Biochemist: Our target is a fungal N-terminal domain-containing protein from Chaetomiaceae, and the stretch we have may be one domain of a longer chain. The binder is a minibinder of 91 residues, built from three helices.
Target sequence: MDPFSIATGILGLLGTAATVIKFLDTVKSTLKDAPRTVAWALAEVDDVHSAITRLHGLFEHIDSIPEDARALVTVQDAAVTVSELVTSFDDLVDVLKPFGLLDPALMTTWDKAKWARRQDDVAKVIMRIQTRKASLTLMLNIFQW
Starting binder: SEAMIARLVARLRRAGNIRKPRKFIRVAEQIIRDIERSLDQYRAISGNDESPPEFQELARTLRSFQRLLAALRDVLVEVIANGGTNSEDAD

Backbone model:
């Protein structure tokens, strides 16, 4: 993945993550005693959105990153991480579609029981996102010395 | 992804004199805690029933990340103890 593709991936992730955050926020605030997995997913996606926002800022000013940091974390390291996150977020969108992620009218048709039947699928994707988040967090802290 | 973290950790070890080692200790510890929290959330959902192989593989990968980060943290603690903590510890 070249730098242009990384930038496109980052912008796509920011948009998708913001959409997911807004949806999960709505679910959490609308349901009385929302399932714990809703709060967990929201927290993880919010963390990734924040980290991708930081990465975006760094790529706009790549010359300001210290050379010793660039020797430790390559463009390829960043490209792989972004690519894996794009795939994971595409899967997250697919799992959340039936609950109204892309169609707010569907949000009036589901409840805790509907979520409970699919929460293993949500958990699988969130755990996969956690592996990417760990890589991204370490990378960003190296870049921002 | 596991390969990515392993490469980053290996590169940090070879660098030897890393800037702000206490900051990296805190970062490693935070990531370790985040991973443990995620594993706890999964366990609460599964009820400790036999997990699908995909979950077992992800959990194994996450535990591997924790071990690599703990090793990094331990190296950095030794660097501080042996080399002093001069100006490296900006918060």
């Amino acid at each position: 993945m070249d730098p242009f593709s990384i930038a496109t991936g980052i912008l796509g992730l920011l948009g998708t993550a913001a959409t997911v955050i807004k949806f999960l926020d709505t679910v959490k605030s609308t349901l009385k005693d929302a399932p714990r997995t809703v709060a967990w997913a929201l927290a993880e996606v919010d963390d990734v959105h924040s980290a991708i926002t930081r990465l975006h800022g760094l790529f706009e000013h790549i010359d300001s990153i210290p050379e010793d940091a660039r020797a430790l974390v390559t463009v390829q390291d960043a490209a792989v991480t972004v690519s894996e996150l794009v795939t994971s977020f595409d899967d997250l969108v697919d799992v959340l579609k039936p609950f109204g992620l892309l169609d707010p009218a569907l949000m009036t048709t589901w409840d805790k029981a509907k979520w409970a039947r699919r929460q293993d699928d949500v958990a699988k994707v969130i755990m996969r996102i956690q592996t990417r988040k760990a890589s991204l967090t370490l990378m960003l802290n190296i870049f921002q010395w | 992804s596991e390969a990515m973290i392993a490469r980053l950790v290996a590169r940090l070890r070879r660098a030897g004199n890393i800037r702000k080692p206490r900051k990296f200790i805190r970062v490693a510890e935070q990531i370790i805690r985040d991973i443990e929290r995620s594993l706890d959330q999964y366990r609460a959902i599964s009820g400790n029933d036999e997990s699908p192989p995909e979950f077992q593989e992800l959990a194994r990968t996450l535990r591997s990340f924790q071990r690599l980060l703990a090793a990094l943290r331990d190296v950095l603690v030794e660097v501080i103890a042996n080399g002093g903590t001069n100006s490296e510890d900006a918060d």
What does the site look like?

Structural biologist: It is mostly helical. Target residues T37 to D47 line one edge, D68 to L72 another, and a long run from Q119 to I142 fills the middle, ending at the loop residues Q144 and W145. Greasy side chains such as L72, M127, L138 and W145 sit among charged ones such as D68, K124 and R128. Every structure and every binding effect we discuss is computed; none has been measured.

Biochemist: Start with helix 1 of the binder. Does R11H reduce binding to the target?

Structural biologist: No, binding is predicted to hold, so the starting design remains the best design so far. Binder R11 rests against target L72, and H11 does the same. That shared contact may be why the swap costs nothing.

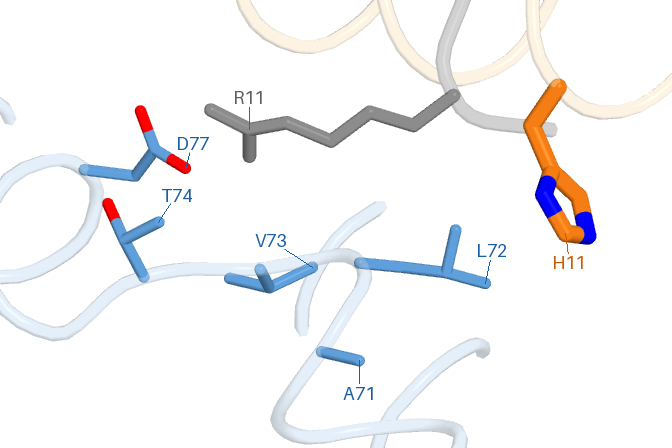
Close-up of R11H, with the old side chain in gray, the new one in orange, and target residues including L72 and D77 in blue. Dashes in these pictures mark polar contacts in a single prediction; the text goes by what most predictions agree on, which may be fewer bonds.

Biochemist: Next, a double variant in helix 2, R19H with S38Y. Does it reduce the binder's affinity for the target?

Structural biologist: Yes, predicted affinity seems to fall a long way, and the starting design stays. Binder R19 pairs with target D68 and reaches W145, while S38 touches Q130. The model can't place the variant reliably, so its contacts are unknown. Tyrosine is far bulkier than serine, which may matter at 38, but the pair doesn't tell us which mutation does the harm.

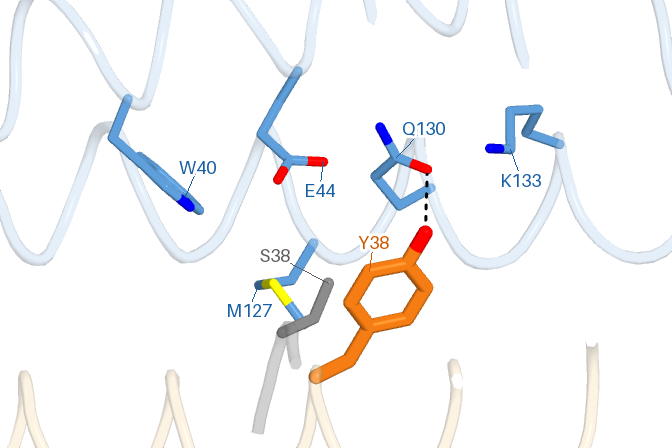
Close-up of S38Y, with target residues W40, E44, M127, Q130 and K133.

Biochemist: What would you expect V27S, also in helix 2, to do to the strength of binding, if anything?

Structural biologist: Probably weaken it, by a plain margin, so it isn't carried forward. Binder V27 lies against target N141. S27 makes a hydrogen bond to that same residue, yet the prediction still drops. I infer that a nonpolar side chain is worth more here than the added polar contact.

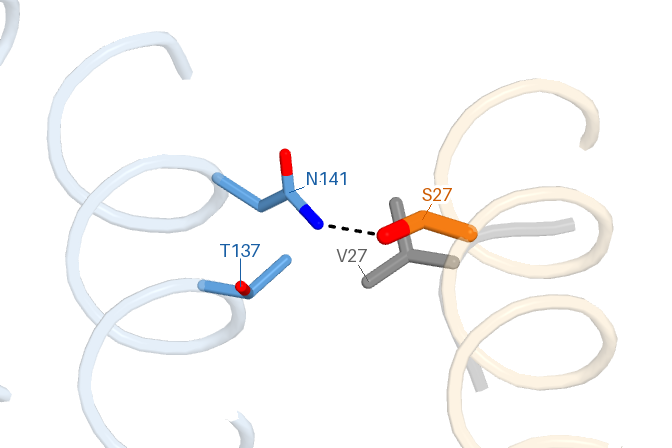
Close-up of V27S, with target residues T137 and N141.

Biochemist: Back to helix 1. Evaluate the effect of I5N plus R7E on the affinity of the binder for the target.

Structural biologist: Affinity is predicted to decrease sharply, and the starting design stays. Binder I5 has no lasting contact with the target, but R7 forms a salt bridge with target D77. E7 would bring a negative charge where a positive one met an aspartate, a likely problem. The variant has no trustworthy pose, though, and N5 could contribute too.

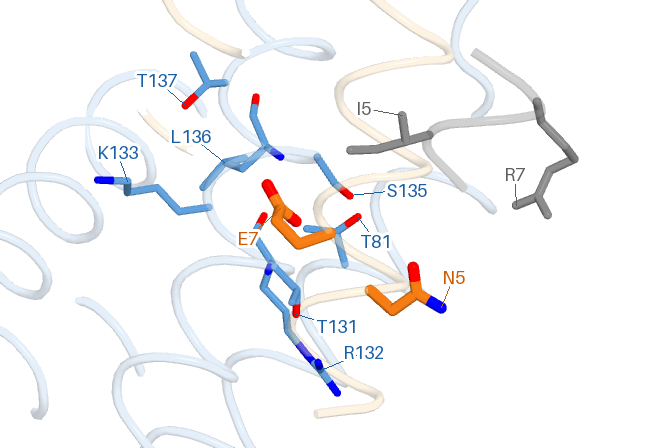
Close-up of I5N and R7E, the variant laid onto the earlier design's pose, with target residues including R132, K133 and S135.

Biochemist: Suppose someone swapped in A15D, near the end of helix 1. Would that be an upgrade for binding?

Structural biologist: No, the prediction is more of a wash, and the best design so far doesn't change. Neither A15 nor D15 keeps a contact with the target, which fits the flat result.

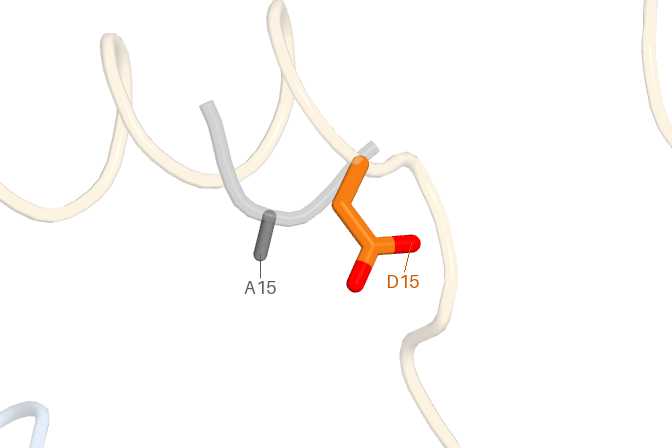
Close-up of A15D, the old binder laid onto the new pose, with no target residue near enough to be drawn.

Biochemist: Does R19V, on its own in helix 2, reduce binding to the target?

Structural biologist: No, binding is predicted to hold, and the starting design is kept. V19 gives up the salt bridge to target D68 and the hydrogen bond to the backbone of W145, keeping only a glancing touch on W145. Those polar contacts apparently add little to the prediction.

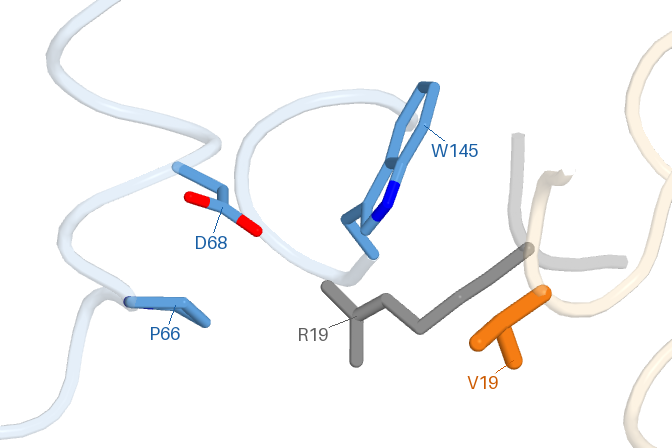
Close-up of R19V, with target residues P66, D68 and W145.

Biochemist: Now F24Y together with A44R, both in helix 2. Does the pair reduce the binder's affinity for the target?

Structural biologist: Yes, predicted affinity seems to decrease plainly, so the pair is dropped. Y24 stays against target N141, I142 and W145, as F24 does, and adds a hydrogen bond to the backbone of N141. R44, however, puts a positive charge near target R36, and that repulsion may hurt. The two mutations aren't separated, so Y24 could share the blame.

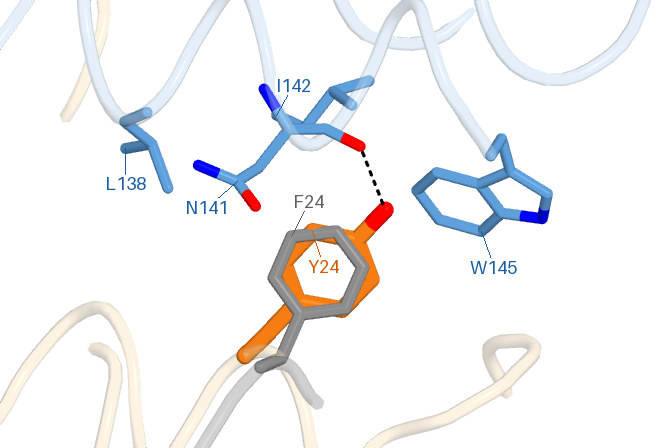
Close-up of F24Y, with target residues L138, N141, I142 and W145.

Biochemist: In helix 3, what would you expect L58Y with L69V to do to the strength of binding, if anything?

Structural biologist: Probably nothing, so the starting design stays. Binder L58 sits on target R128; Y58 covers K124 and M127 as well. V69 loses L69's faint touch on L138. The contacts don't explain why the broader reach of Y58 brings no predicted gain.

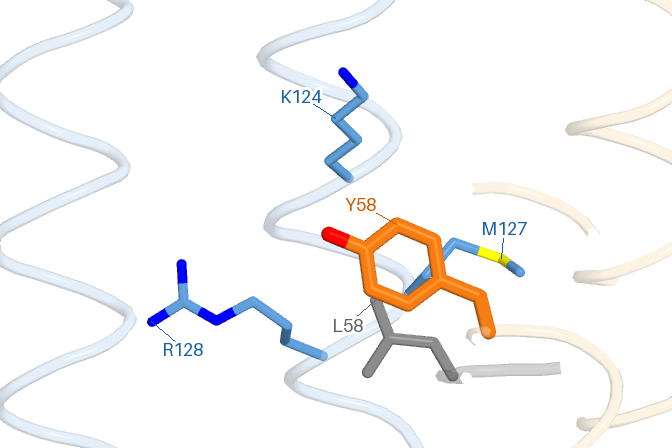
Close-up of L58Y, with target residues K124, M127 and R128.

Biochemist: Evaluate the effect of S1Y plus Q41Y on the affinity of the binder for the target.

Structural biologist: Affinity is predicted to drop heavily, and the pair is not carried forward. Binder S1, at the loose start of the chain, only brushes target S135, whereas Q41 in helix 2 lies on W40. The variant can't be placed with confidence, so its contacts don't explain the loss, nor can it be assigned to either tyrosine.

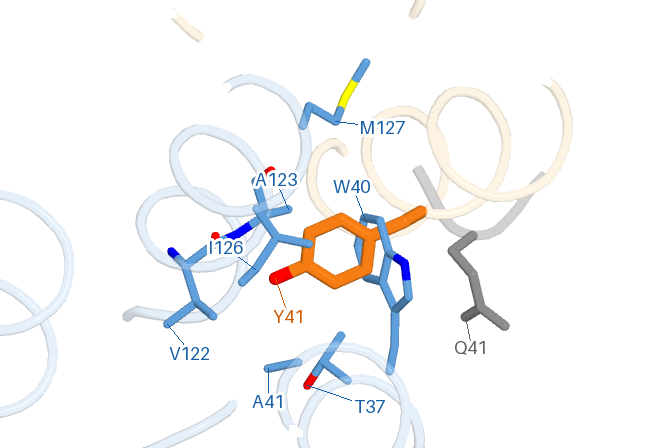
Close-up of Q41Y, the variant laid onto the earlier design's pose, with target residues including W40, A123 and M127.

Biochemist: Suppose someone swapped in R7Y, in helix 1. Would that be an upgrade for binding?

Structural biologist: Yes, a large upgrade by prediction, and R7Y becomes the best design so far. The binder loses R7's salt bridge with target D77, and Y7 settles on L72 instead. An aromatic ring against a greasy leucine probably suits this spot better than the charge pair. Elsewhere, binder L12 now meets W145 and Y42 meets D120.

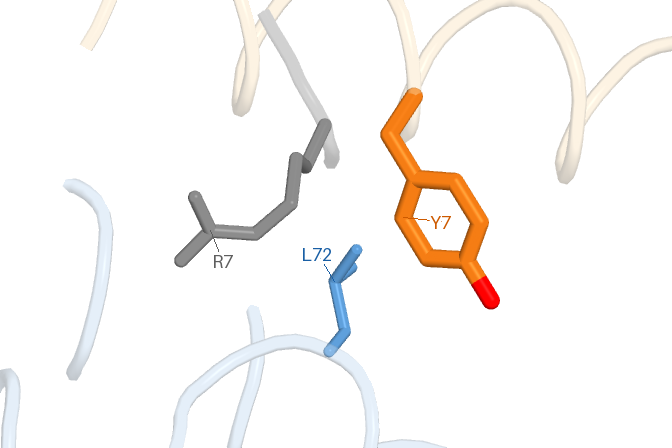
Close-up of R7Y, the old binder laid onto the new pose, with target residue L72.

Biochemist: Keeping Y7, does E54P, at the start of helix 3, reduce binding to the target?

Structural biologist: Yes, it is predicted to reduce it severely, so the Y7 design stays. Binder E54 lies along target K124, M127 and R128, while P54 only grazes D120 and K124. Proline has no charge to offer the basic residues, a likely part of the loss. The whole pose also shifts, and Q41 comes off W40.

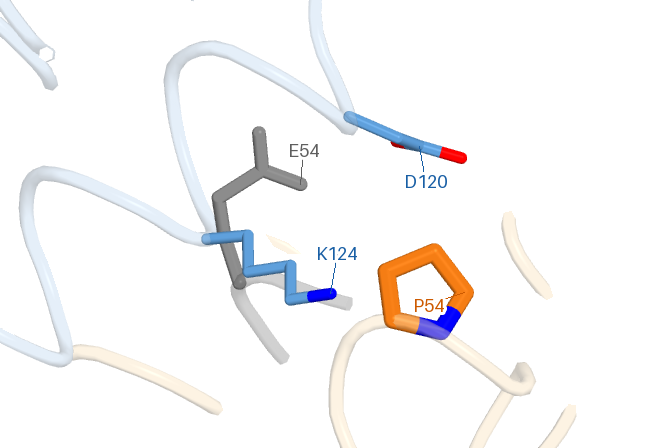
Close-up of E54P, the old binder laid onto the new pose, with target residues D120 and K124.

Biochemist: And the neighboring position: does F55N reduce the binder's affinity for the target?

Structural biologist: Yes, predicted affinity seems to collapse, and the Y7 design is kept. Binder F55 sits on target M127. N55 is smaller and polar, a poor match for that greasy side chain, I infer. The model finds no reliable pose for the variant.

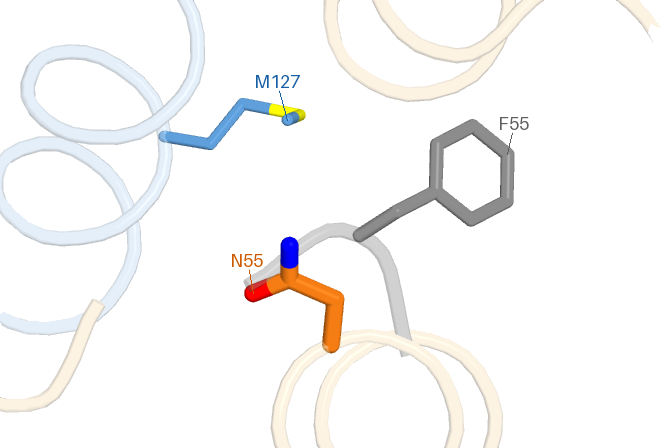
Close-up of F55N, the variant laid onto the earlier design's pose, with target residue M127.

Biochemist: What would you expect F55I with L58W to do to the strength of binding, if anything?

Structural biologist: Probably weaken it a great deal, so the best design so far is unchanged. I55 still reaches target M127, and so does W58, though it loses L58's contact with Q130. Binder Y42 also lets go of D120. The bulk of tryptophan may be awkward here, but the pair leaves the cause open.

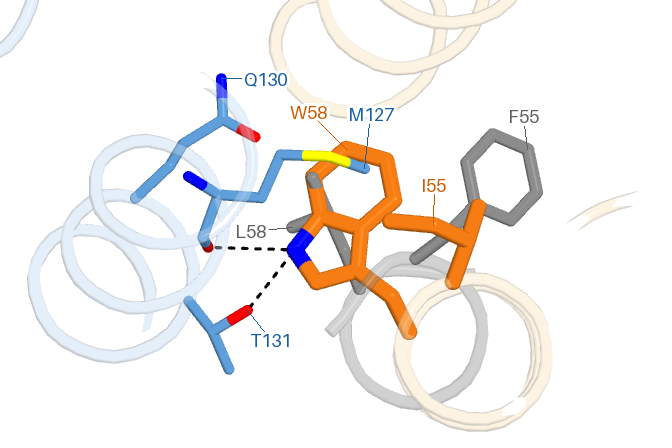
Close-up of F55I and L58W, with target residues M127, Q130 and T131.

Biochemist: Evaluate the effect of S38D plus E54D on the affinity of the binder for the target.

Structural biologist: Affinity is predicted to decrease greatly, and the Y7 design stays. Binder S38 hydrogen-bonds to target W40 and Q130. D38 instead sets a negative charge near E44, which probably repels it. D54 keeps a salt bridge with K124 but, with its shorter side chain, no longer touches M127 or R128. The pose shifts, and neither mutation is isolated.

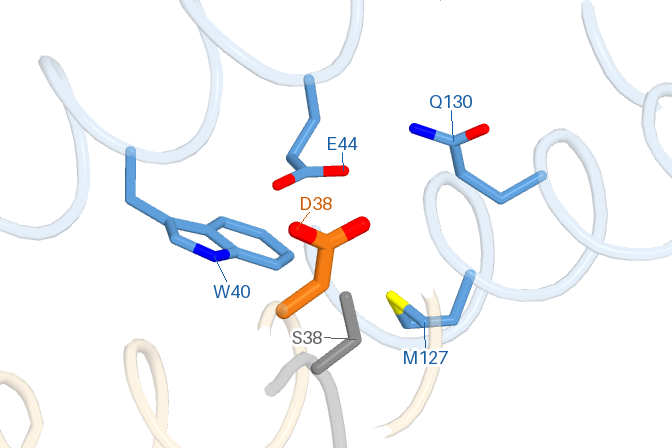
Close-up of S38D, with target residues W40, E44, M127 and Q130.

Biochemist: Suppose someone swapped in F24I. Would that be an upgrade for binding?

Structural biologist: No, a plain downgrade by prediction, so F24 is retained. I24 still meets target N141 and picks up I142, but it loses W145. The likely reason is that isoleucine lacks the flat aromatic ring that F24 offers the tryptophan.

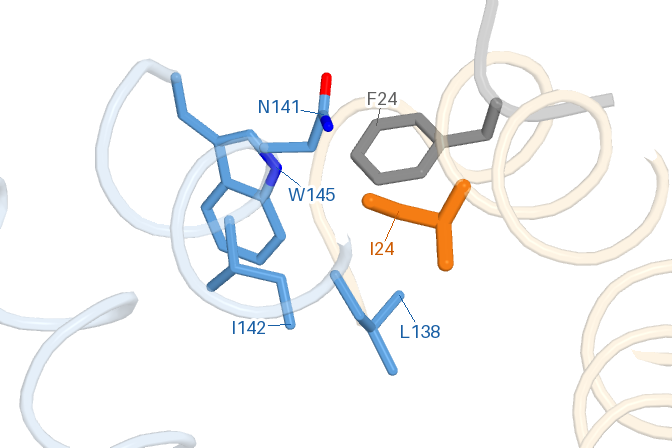
Close-up of F24I, with target residues L138, N141, I142 and W145.

Biochemist: Does I5M, in helix 1, combined with R19F, in helix 2, reduce binding to the target?

Structural biologist: No, it is predicted to increase it by a plain margin, and the pair joins Y7 in a new best design. M5 reaches target L138, which I5 doesn't, perhaps because methionine is longer and flexible. F19 has no steady contact, as R19 had none in the Y7 design. Nearby, binder K20 and K23 now hydrogen-bond to the backbone of W145 and Q144. The credit can't be divided between the two mutations.

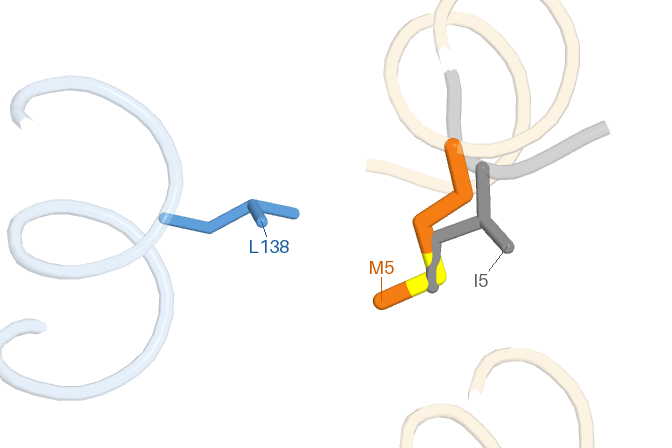
Close-up of I5M, with target residue L138.

Biochemist: Which design is the overall best?

Structural biologist: That last one, carrying I5M, R7Y and R19F. It is predicted to bind far better than the starting design.
Final binder: SEAMMAYLVARLRRAGNIFKPRKFIRVAEQIIRDIERSLDQYRAISGNDESPPEFQELARTLRSFQRLLAALRDVLVEVIANGGTNSEDAD

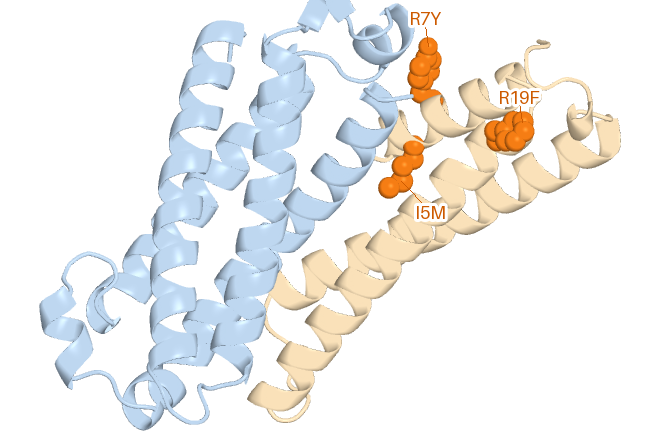
The whole final complex, with the target in pale blue, the binder in pale orange, and the side chains that differ from the start as orange spheres.

Biochemist: So what does this target want from a binder?

Structural biologist: The predictions favor greasy and aromatic side chains over most of the interface. At binder position 7, a tyrosine on target L72 beats an arginine paired with D77. Position 24 favors phenylalanine, beside N141 and W145; isoleucine is weaker, and tyrosine is untested alone. Position 27 wants a small nonpolar side chain, and position 55 a phenylalanine on M127, with asparagine clearly unwelcome. Methionine at 5 looks promising, but it was only tried alongside F19.

Biochemist: And the polar positions?

Structural biologist: Position 54 favors glutamate, next to target K124 and R128; proline there is costly. Keeping the small serine at 38 looks prudent, since tyrosine and aspartate both appear in failing pairs, though neither was tested alone. Avoid adding negative charge near target E44 or positive charge near R36. Positions 11 and 15 tolerated the changes tried in the starting design, and 19 accepted valine there. Position 58 took tyrosine alongside V69 without loss, while tryptophan there remains in doubt. A new hydrogen bond isn't enough by itself: S27 gains one and is still predicted to bind less well.